The target is 5-hydroxyisourate hydrolase from Purpureocillium lilacinum.

Target sequence: MAPQAGKDSITCHVLDTTAGRPAKGIRVVLEQTSSSAAAAGQAQPATFEARTDDDGRITRWQATGAASSSLTVDDVLASVKGASRWALRFDTESYFGEGKTFFPEATIIFRVDEGQHYHVPLLLSPYSYTTYRGS

Starting antibody Fv, numbered sequentially along each of VH and VL: VH: QVQLVQSGSELKKPGASVKVSCKASGYFSDESLFHWVRQAPGQGLEWMGWILAERSFATYADDFKGRFVFSLDTSVSTAYLQISSLKAEDTAVYYCARNNLGDEENEYWGQGTLVTVSS VL: DIVMTQSPLSLPVTPGEPASISCKSSQSLFFSGDGKNYVAWYLQKPGQSPQLLIYWASKRASGVPDRFSGSGSGTDFTLKISRVEAEDVGVYYCKQHFRGHAFGQGTKLEIK

Structure prediction before any mutation:
Amino acid sequence: MAPQAGKDSITCHVLDTTAGRPAKGIRVVLEQTSSSAAAAGQAQPATFEARTDDDGRITRWQATGAASSSLTVDDVLASVKGASRWALRFDTESYFGEGKTFFPEATIIFRVDEGQHYHVPLLLSPYSYTTYRGS
Amino acid sequence: QVQLVQSGSELKKPGASVKVSCKASGYFSDESLFHWVRQAPGQGLEWMGWILAERSFATYADDFKGRFVFSLDTSVSTAYLQISSLKAEDTAVYYCARNNLGDEENEYWGQGTLVTVSS
Amino acid sequence: DIVMTQSPLSLPVTPGEPASISCKSSQSLFFSGDGKNYVAWYLQKPGQSPQLLIYWASKRASGVPDRFSGSGSGTDFTLKISRVEAEDVGVYYCKQHFRGHAFGQGTKLEIK
């Protein structure tokens, strides 16, 4: 089954609350936890990467690591029965500049059930961040 | 075509509280950003902070952390500035301004609200 | 905190003559992510709310006459008025919005 055009089932949105603008160009890694990969019988956790667009959004991911370059997030989610755990890792230091943030990286670990869509917003400043499950 | 209409002037004694309103005409979204700006008599403009409509996320400039609280009521398209424990040096005109997140050109200002704190 | 320093603070001008206002920031206002300088210029006419003139250091806001221009990058920015008119009287502010917001002290432009 083809994924919905233009979007993967896990998306994120980064807003720079100090600047009052979308956080463009942040590198983000989306990865399956090792325990979830092991429970699914996978040799390695699935890993994905993208950068936020002009609106601070990521709606499509590119597989990285040993996985096939054509592997999608939805392919991995379809292969897992029940809930799994995933992490989003935001390269906040590159965005703000070296030494310009208390958080050189921001990490959000969350649960994903099969057949669901997940939107993960990040309200980001150099010394604080807030996340929640979005729409 | 957004209009911001602020509440009328206020005369208060030290130690009291005041709540200034800023009503926006028309629709605002989660990306609406409301700024508050203070101008003491004969002085320049001071940015106090903003509140983002998404989750009513407020950011305060350092000098305005504490007695100053921003809030929103989206059901009536209104932003609020509340100042507690008023001091004489809080006497100023308080402006609200609005733009959408990332939109630097379309910026709208209220007419200002004079708050006078006098014993 | 990023400090914006304006000069001059008072600017008497003969009508028809040019005017120039300088604004210096304590840190660079250039954002490499989009290539823009996050400086705006405002005019506050007597008895009125501030009015946006220039954003991104050099882009005129809608309805602003072309006699107003902004320039500069990094830490040094300039607002120029090619020919001052009576309606230009008021206080001019630069503002940074690279990280937080901060206004300069203001430059009072008066007709002499």
């Amino acid at each position: 089954m083809a994924p919905q055009a233009g979007k993967d089932s896990i998306t994120c949105h980064v807003l720079d609350t100090t600047a009052g603008r979308p956080a463009k160009g942040i590198r983000v890694v989306l990865e399956q936890t090792s325990s979830s990969a092991a429970a699914a019988g996978q040799a390695q956790p699935a890993t994905f990467e993208a950068r936020t667009d002009d609106d601070g959004r990521i709606t499509r991911w590119q597989a990285t690591g040993a996985a096939s370059s054509s592997l999608t997030v939805d392919d991995v989610l379809a292969s897992v029965k029940g809930a799994s755990r995933w992490a989003l890792r935001f390269d906040t230091e590159s965005y703000f500049g070296e030494g310009k943030t208390f958080f050189p990286e921001a990490t959000i670990i969350f649960r994903v059930d099969e057949g669901q869509h997940y939107h993960v917003p990040l309200l980001l400043s150099p010394y604080s961040y807030t996340t929640y499950r979005g729409s | 075509q957004v209009q911001l209409v602020q509440s009328g002037s206020e005369l208060k004694k030290p130690g009291a509280s005041v709540k200034v309103s800023c009503k926006a005409s028309g629709y605002f979204s989660d990306e609406s950003l409301f700024h508050w700006v203070r101008q003491a008599p004969g002085q320049g403009l001071e940015w106090m902070g903003w509140i983002l409509a998404e989750r009513s996320f407020a950011t305060y400039a350092d000098d305005f952390k504490g007695r100053f609280v921003f809030s929103l009521d989206t059901s009536v398209s209104t932003a609020y500035l509340q100042i507690s424990s008023l001091k004489a040096e809080d006497t100023a005109v308080y402006y609200c301004a609005r733009n959408n997140l990332g939109d630097e050109e379309n910026e709208y200002w209220g007419q200002g609200t004079l708050v006078t704190v006098s014993s | 905190d990023i400090v914006m320093t304006q000069s001059p603070l008072s600017l008497p001008v003969t009508p028809g003559e040019p005017a120039s206002i300088s604004c210096k920031s304590s840190q660079s206002l250039f954002f490499s992510g989009d290539g823009k300088n996050y400086v705006a210029w405002y005019l506050q006419k007597p008895g009125q709310s501030p009015q946006l003139l220039i954003y991104w250091a050099s882009k005129r806001a809608s309805g602003v006459p072309d006699r107003f221009s902004g320039s500069g990058s990094g830490t040094d920015f300039t607002l120029k008025i090619s020919r001052v008119e009576a309606e230009d009287v008021g206080v001019y502010y630069c503002k940074q919005h690279f990280r937080g917001h901060a206004f300069g002290q203001g430059t009072k432009l008066e007709i002499k």

All structures and binding effects described here are predictions from computer models of the interface, not measurements.

The first mutant combines VH R55M, F57M, T59Q and L101W. In the parent, VH Arg55 rests against target Tyr132, VH Phe57 against target Thr17 and Leu123, and VH Leu101 against target Leu15, Gly20, Arg21 and Pro22, while VH Thr59 only grazes target Thr17. Predicted affinity falls sharply. The model cannot place the mutant reliably on the target. Tryptophan may be too bulky for the space at VH 101, but any of the four mutations could be responsible.

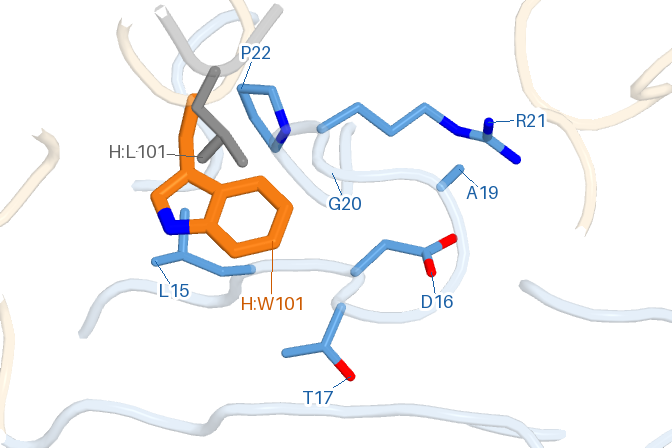
VH L101W beside target Leu15, Gly20, Arg21 and Pro22, with the old side chain in gray, the new one in orange and target residues in blue. Here and below, any dashes link polar atoms that lie close in one sampled model; the text follows the consensus of the predictions, so the two can differ.

VL Y38F removes the hydroxyl from a CDR-L1 tyrosine that lies against target Arg21. The mutant is predicted to bind more weakly. Its binding geometry is uncertain, so the contacts offer no explanation, and the result does not establish that the hydroxyl itself is needed.

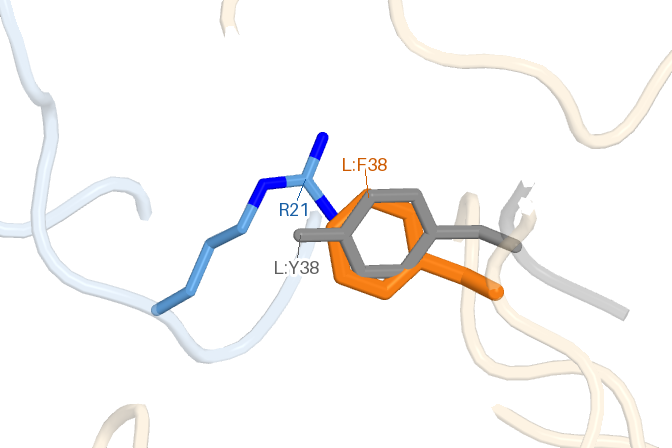
VL Y38F with target Arg21.

VH F57Y adds a hydroxyl to the CDR-H2 ring that contacts target Thr17 and Leu123. By the model, this mutant is less likely to bind. Again no dependable complex emerges. One possibility is that the longer side chain fits poorly beside target Leu123.

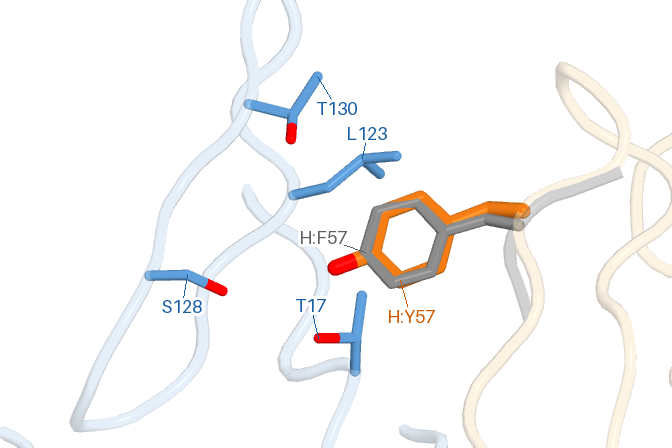
VH F57Y with target Thr17, Leu123, Ser128 and Thr130.

VH L101M changes the CDR-H3 leucine that meets target Leu15, Gly20, Arg21 and Pro22. Predicted affinity rises substantially, and the mutant becomes the parent. VH Met101 keeps the contacts with target Leu15, Gly20 and Arg21 and gives up Pro22. Since it gains no new partner, the benefit probably lies in the quality of fit: methionine is hydrophobic like leucine, but its unbranched, flexible chain may follow this surface with less strain.

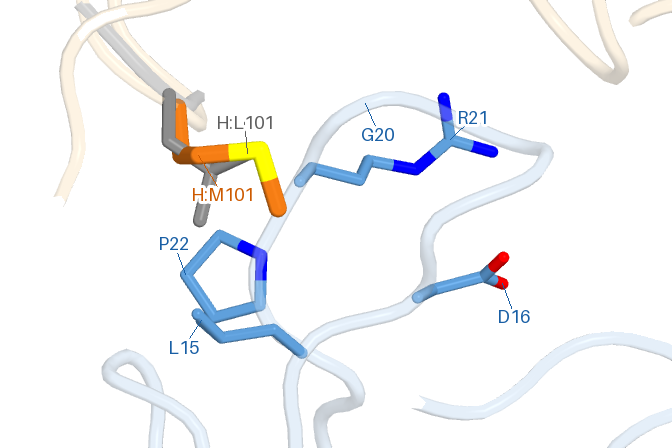
VH L101M with target Leu15, Asp16, Gly20, Arg21 and Pro22.

The next mutant pairs VH E31Y with VL G100L. VH Glu31, in CDR-H1, forms a salt bridge with target Arg57, and VL Gly100, in CDR-L3, makes a main-chain hydrogen bond with target Thr18. The pair is predicted to bind more weakly than the parent. VH Tyr31 hydrogen-bonds to target His13 and Arg57 and leans on His13, while VL Leu100 keeps the main-chain bond and adds packing against target Thr18. However, the salt bridge is gone, as is a backbone hydrogen bond between VH Gly102 and target Gly20. These losses may outweigh the added contacts, although the two mutations are not separated here.

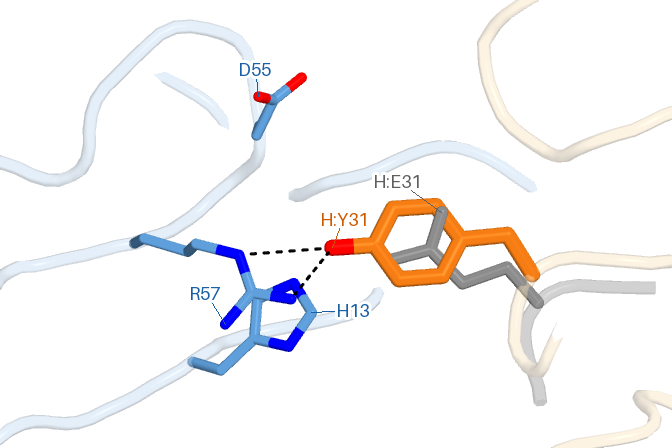
VH E31Y with target His13, Asp55 and Arg57.

VL Y38Q replaces the tyrosine ring alongside target Arg21 with an amide. Predicted affinity is essentially unchanged, and the parent is retained. VL Gln38 hydrogen-bonds to target Arg21, and VL Phe31 now also contacts that arginine. These interactions appear to compensate for the ring, suggesting that target Arg21 can be engaged in more than one way.

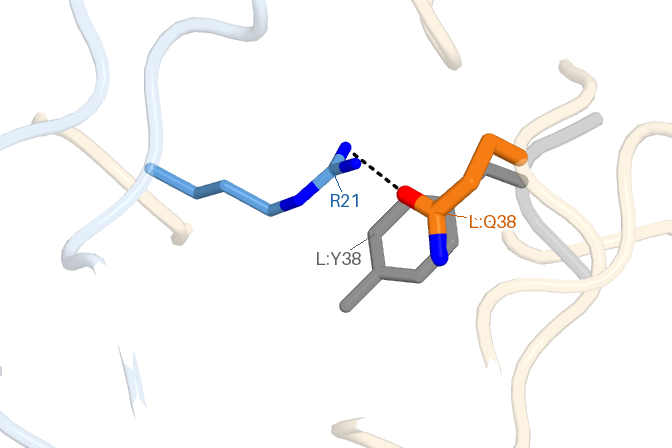
VL Y38Q with target Arg21.

VH L33Y and T59E are tested together with VL H97Y and R99N. In the parent, VH Leu33 covers target Gly20, VH Thr59 lightly contacts target Thr17, VL His97 makes a backbone hydrogen bond to target Arg21, and VL Arg99 lies against target Thr18. The model rates this mutant far less likely to bind and finds no trustworthy placement for it. All four positions face the same short stretch of the target, where larger rings or altered charge could be disruptive, but no single cause can be assigned.

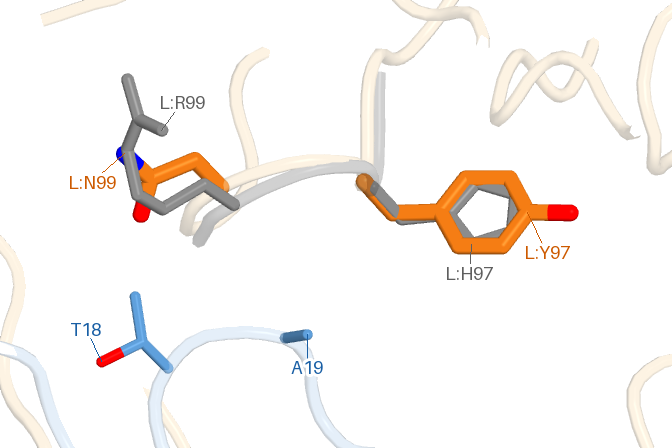
VL R99N and H97Y laid onto the parent's pose, with target Thr18 and Ala19.

VL R99Y on its own exchanges the CDR-L3 arginine next to target Thr18 for an aromatic residue. Predicted affinity falls. VL Tyr99 still contacts target Thr18 and also reaches Pro126, so lost packing is not an evident cause. The charge or flexibility of arginine may matter, though the contacts do not show this.

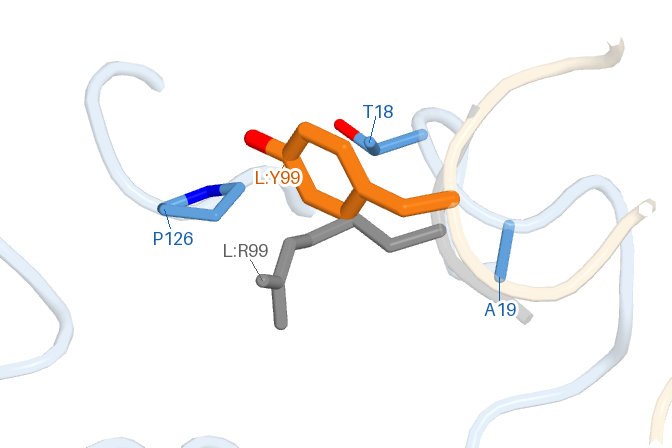
VL R99Y with target Thr18, Ala19 and Pro126.

VL F98M alters a CDR-L3 residue that only brushes target Ala19 and Arg21. The model predicts weaker binding. VL Met98 makes the same marginal contacts, which leaves the result unexplained at the interface. An aromatic ring here may help support the loop's shape.

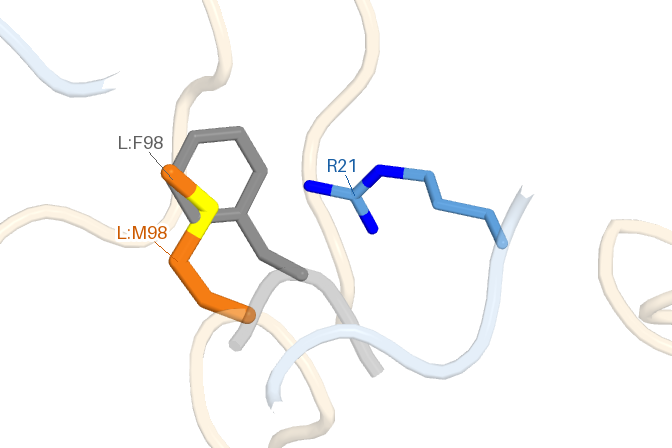
VL F98M with target Arg21.

VH R55G is combined with VL F98Y, removing the side chain that rests on target Tyr132 and adding a hydroxyl to the ring near target Ala19 and Arg21. This mutant is less likely to bind, according to the model. VH Gly55 and VL Tyr98 make backbone hydrogen bonds to target Tyr132 and Arg21, respectively, but the side-chain packing on Tyr132 and the bond from VH Gly102 to target Gly20 both disappear. Glycine may also loosen CDR-H2, although the share of each mutation is unknown.

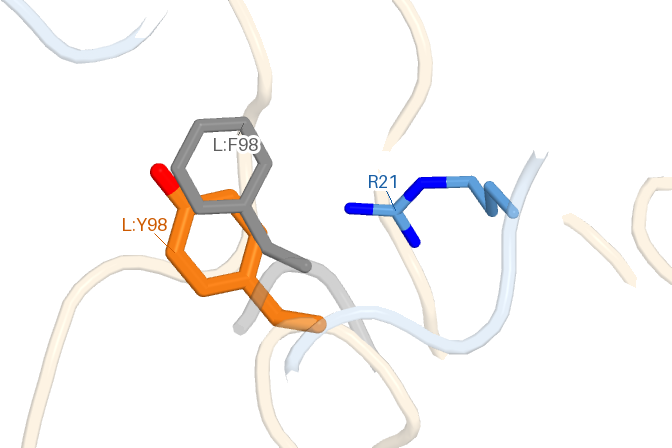
VL F98Y with target Arg21.

VH T59L puts a larger, nonpolar side chain in place of the CDR-H2 threonine that grazes target Thr17. Predicted affinity drops steeply. VH Leu59 makes only faint contact with target Thr17 and Thr18, and VH Gly102 loses its backbone bond to target Gly20. The leucine may shift the antibody on this target loop while offering little in return. Glutamine and glutamate at VH 59 also occur in mutants with much lower predicted affinity, consistent with a need for a small polar residue.

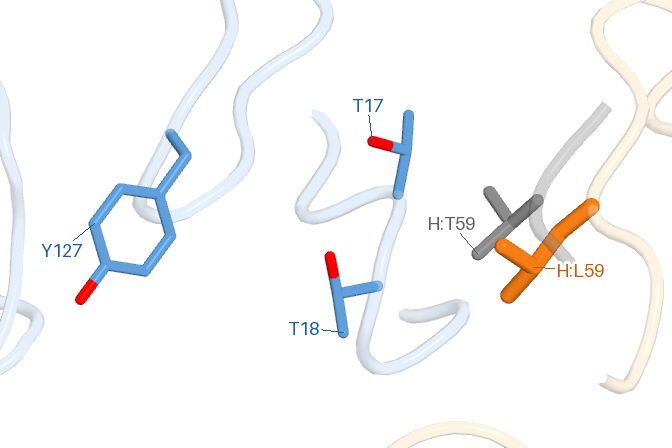
VH T59L with target Thr17, Thr18 and Tyr127.

Another mutant carries VH E54L and F57H with VL G33H and F98Y. In the parent, VH Glu54 both hydrogen-bonds to and lies against target Tyr132, VH Phe57 contacts target Thr17 and Leu123, VL Gly33 has no stable partner, and VL Phe98 brushes target Ala19 and Arg21. The mutant is predicted to bind more tightly, and all four mutations are carried forward. VH Leu54 stays against target Tyr132 without the hydrogen bond, and the smaller ring of VH His57 keeps both of its contacts. VL His33 makes new contact with target Tyr95, and VL Tyr98 again forms a backbone hydrogen bond to target Arg21. Extending the interface while preserving existing packing is a plausible source of the gain, but no one mutation can be credited.

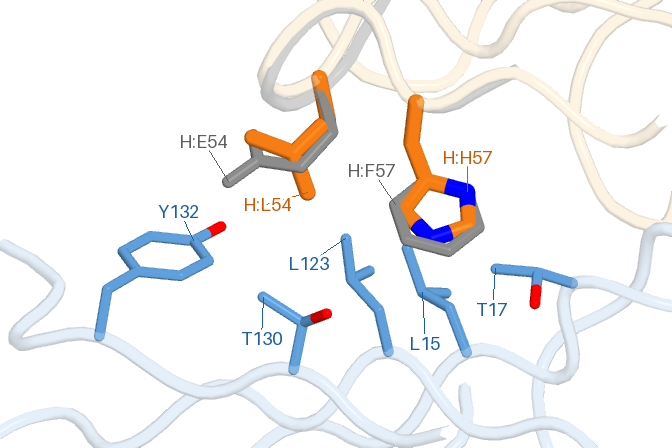
VH F57H and E54L with target Leu15, Thr17, Leu123, Thr130 and Tyr132.

VL Y38F and G100L are next introduced together into this parent, at the ring beside target Arg21 and the glycine whose main chain bonds to target Thr18. Predicted affinity rises, and this mutant becomes the parent. VL Phe38 maintains the contact with target Arg21, while VL Leu100 preserves the main-chain bond and adds side-chain contact with target Thr18. That added packing may account for the gain. Both mutations appeared earlier in mutants predicted to bind more weakly, Y38F alone and G100L alongside VH E31Y, so their effects seem to depend on the surrounding sequence.

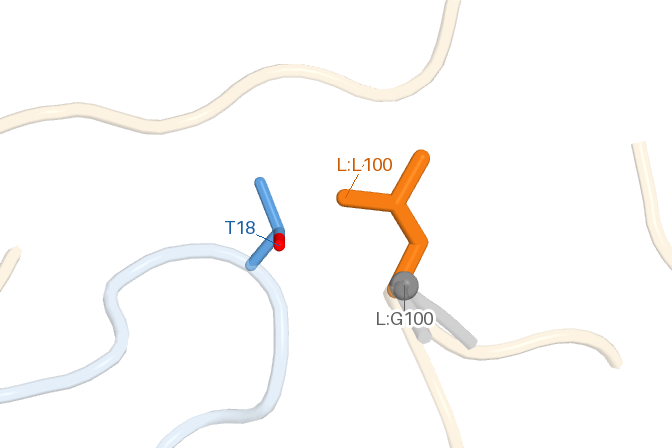
VL G100L with target Thr18.

VH E31Y is now paired with VH R55L, changing the glutamate that bridges to target Arg57 and the arginine that rests on target Tyr132. By the model, binding becomes less likely. VH Tyr31 hydrogen-bonds to target His13 and Arg57 and contacts His13 and Leu15, and VH Leu55 remains against target Tyr132. Both mutants containing E31Y thus add contacts yet lose predicted affinity. This suggests that the salt bridge is worth more than its replacements, although E31Y is never tested alone.

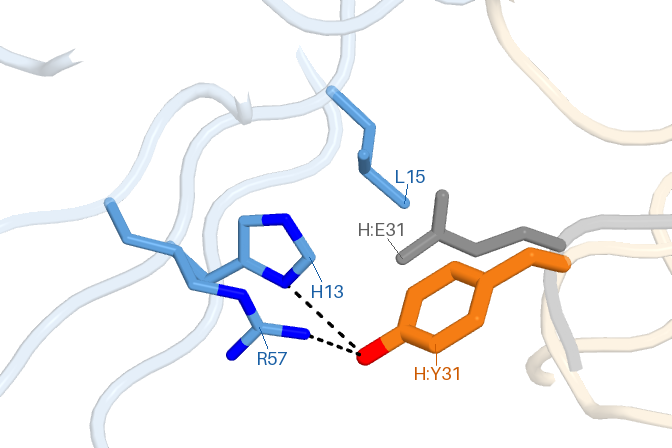
VH E31Y with target His13, Leu15 and Arg57.

VH L54I and M101V are combined with VL F38L and R99Y. In the parent, VH Leu54 contacts target Tyr132, VH Met101 contacts target Leu15, Gly20 and Arg21, and VL Phe38 contacts target Arg21. VL Arg99 by now hydrogen-bonds to target Thr18 and lies against Thr18, Phe96 and Pro126. The mutant is predicted to bind much more weakly. VH Ile54 retains its contact, but the shorter VH Val101 trades target Leu15 for Pro22, VL Leu38 scarcely reaches target Arg21, and VL Tyr99 loses both the hydrogen bond and target Phe96. The backbone bonds from VL Tyr98 to target Arg21 and from VL Leu100 to target Thr18 also break. A new contact between VL Phe31 and target Arg21 is apparently too little to offset these combined losses.

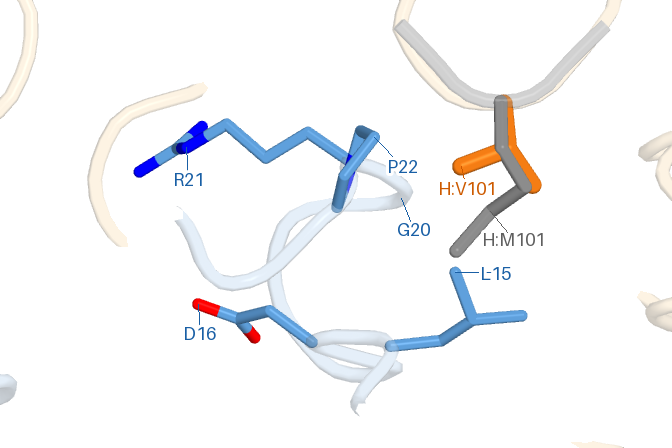
VH M101V with target Leu15, Asp16, Gly20, Arg21 and Pro22.

A further mutant joins VH R55G, T59G and M101Y with VL D34S. In the parent, VH Arg55 rests on target Tyr132, VH Thr59 hydrogen-bonds to the backbone of target Thr17, VH Met101 meets target Leu15, Gly20 and Arg21, and VL Asp34 forms a salt bridge with target Arg21. Predicted affinity falls by a wide margin, and the model yields no reliable complex. The mutations remove side chains involved in packing, hydrogen bonding and charge pairing, and put a large ring at VH 101, so several causes may act together.

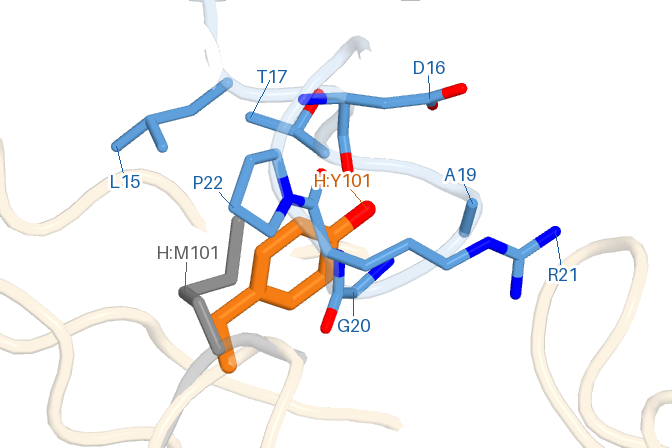
VH M101Y laid onto the parent's pose, with target Leu15, Gly20, Arg21 and Pro22.

The best design overall is the remaining parent, which carries VH E54L, F57H and L101M and VL G33H, Y38F, F98Y and G100L. It is predicted to bind much more tightly than the starting antibody, and its interface is modelled with confidence.

Final sequence: VH: QVQLVQSGSELKKPGASVKVSCKASGYFSDESLFHWVRQAPGQGLEWMGWILALRSHATYADDFKGRFVFSLDTSVSTAYLQISSLKAEDTAVYYCARNNMGDEENEYWGQGTLVTVSS VL: DIVMTQSPLSLPVTPGEPASISCKSSQSLFFSHDGKNFVAWYLQKPGQSPQLLIYWASKRASGVPDRFSGSGSGTDFTLKISRVEAEDVGVYYCKQHYRLHAFGQGTKLEIK

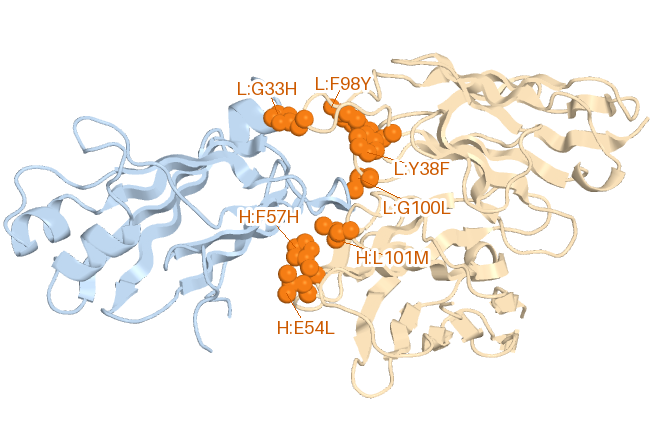
The final complex, with the target in pale blue, the antibody in pale orange and side chains that differ from the start as orange spheres.

The predictions favor a binder that grips the target from Thr17 to Arg21 through a network of hydrogen bonds, many involving backbone. VH Trp50 and Thr59 bond to target Thr17, VL Arg99 and Leu100 to target Thr18, VH Gly102 to target Gly20, and VL His97 and Tyr98 to target Arg21. Within this core, the clearest single-position preferences are flexible methionine at VH 101, small polar threonine at VH 59, arginine over tyrosine at VL 99, and a ring over methionine at VL 98. Target Arg21 is also met by an acid at VL 34 and a ring at VL 38, where glutamine was tolerated in an earlier parent.

Around the core, the model favors keeping an acid at VH 31 opposite target Arg57, and leucine and arginine at VH 54 and 55 against target Tyr132. The best design also places a compact ring at VH 57 beside target Leu123 and rings at VL 31 and 33 against target Tyr95, though most of these choices are not tested singly.

The predictions argue against enlarging VH 57 or VH 59 and, on the evidence of combined mutants, against aromatic or short branched residues at VH 101. Added contacts are generally not predicted to help when they come at the cost of a salt bridge or a backbone hydrogen bond to the central target loop.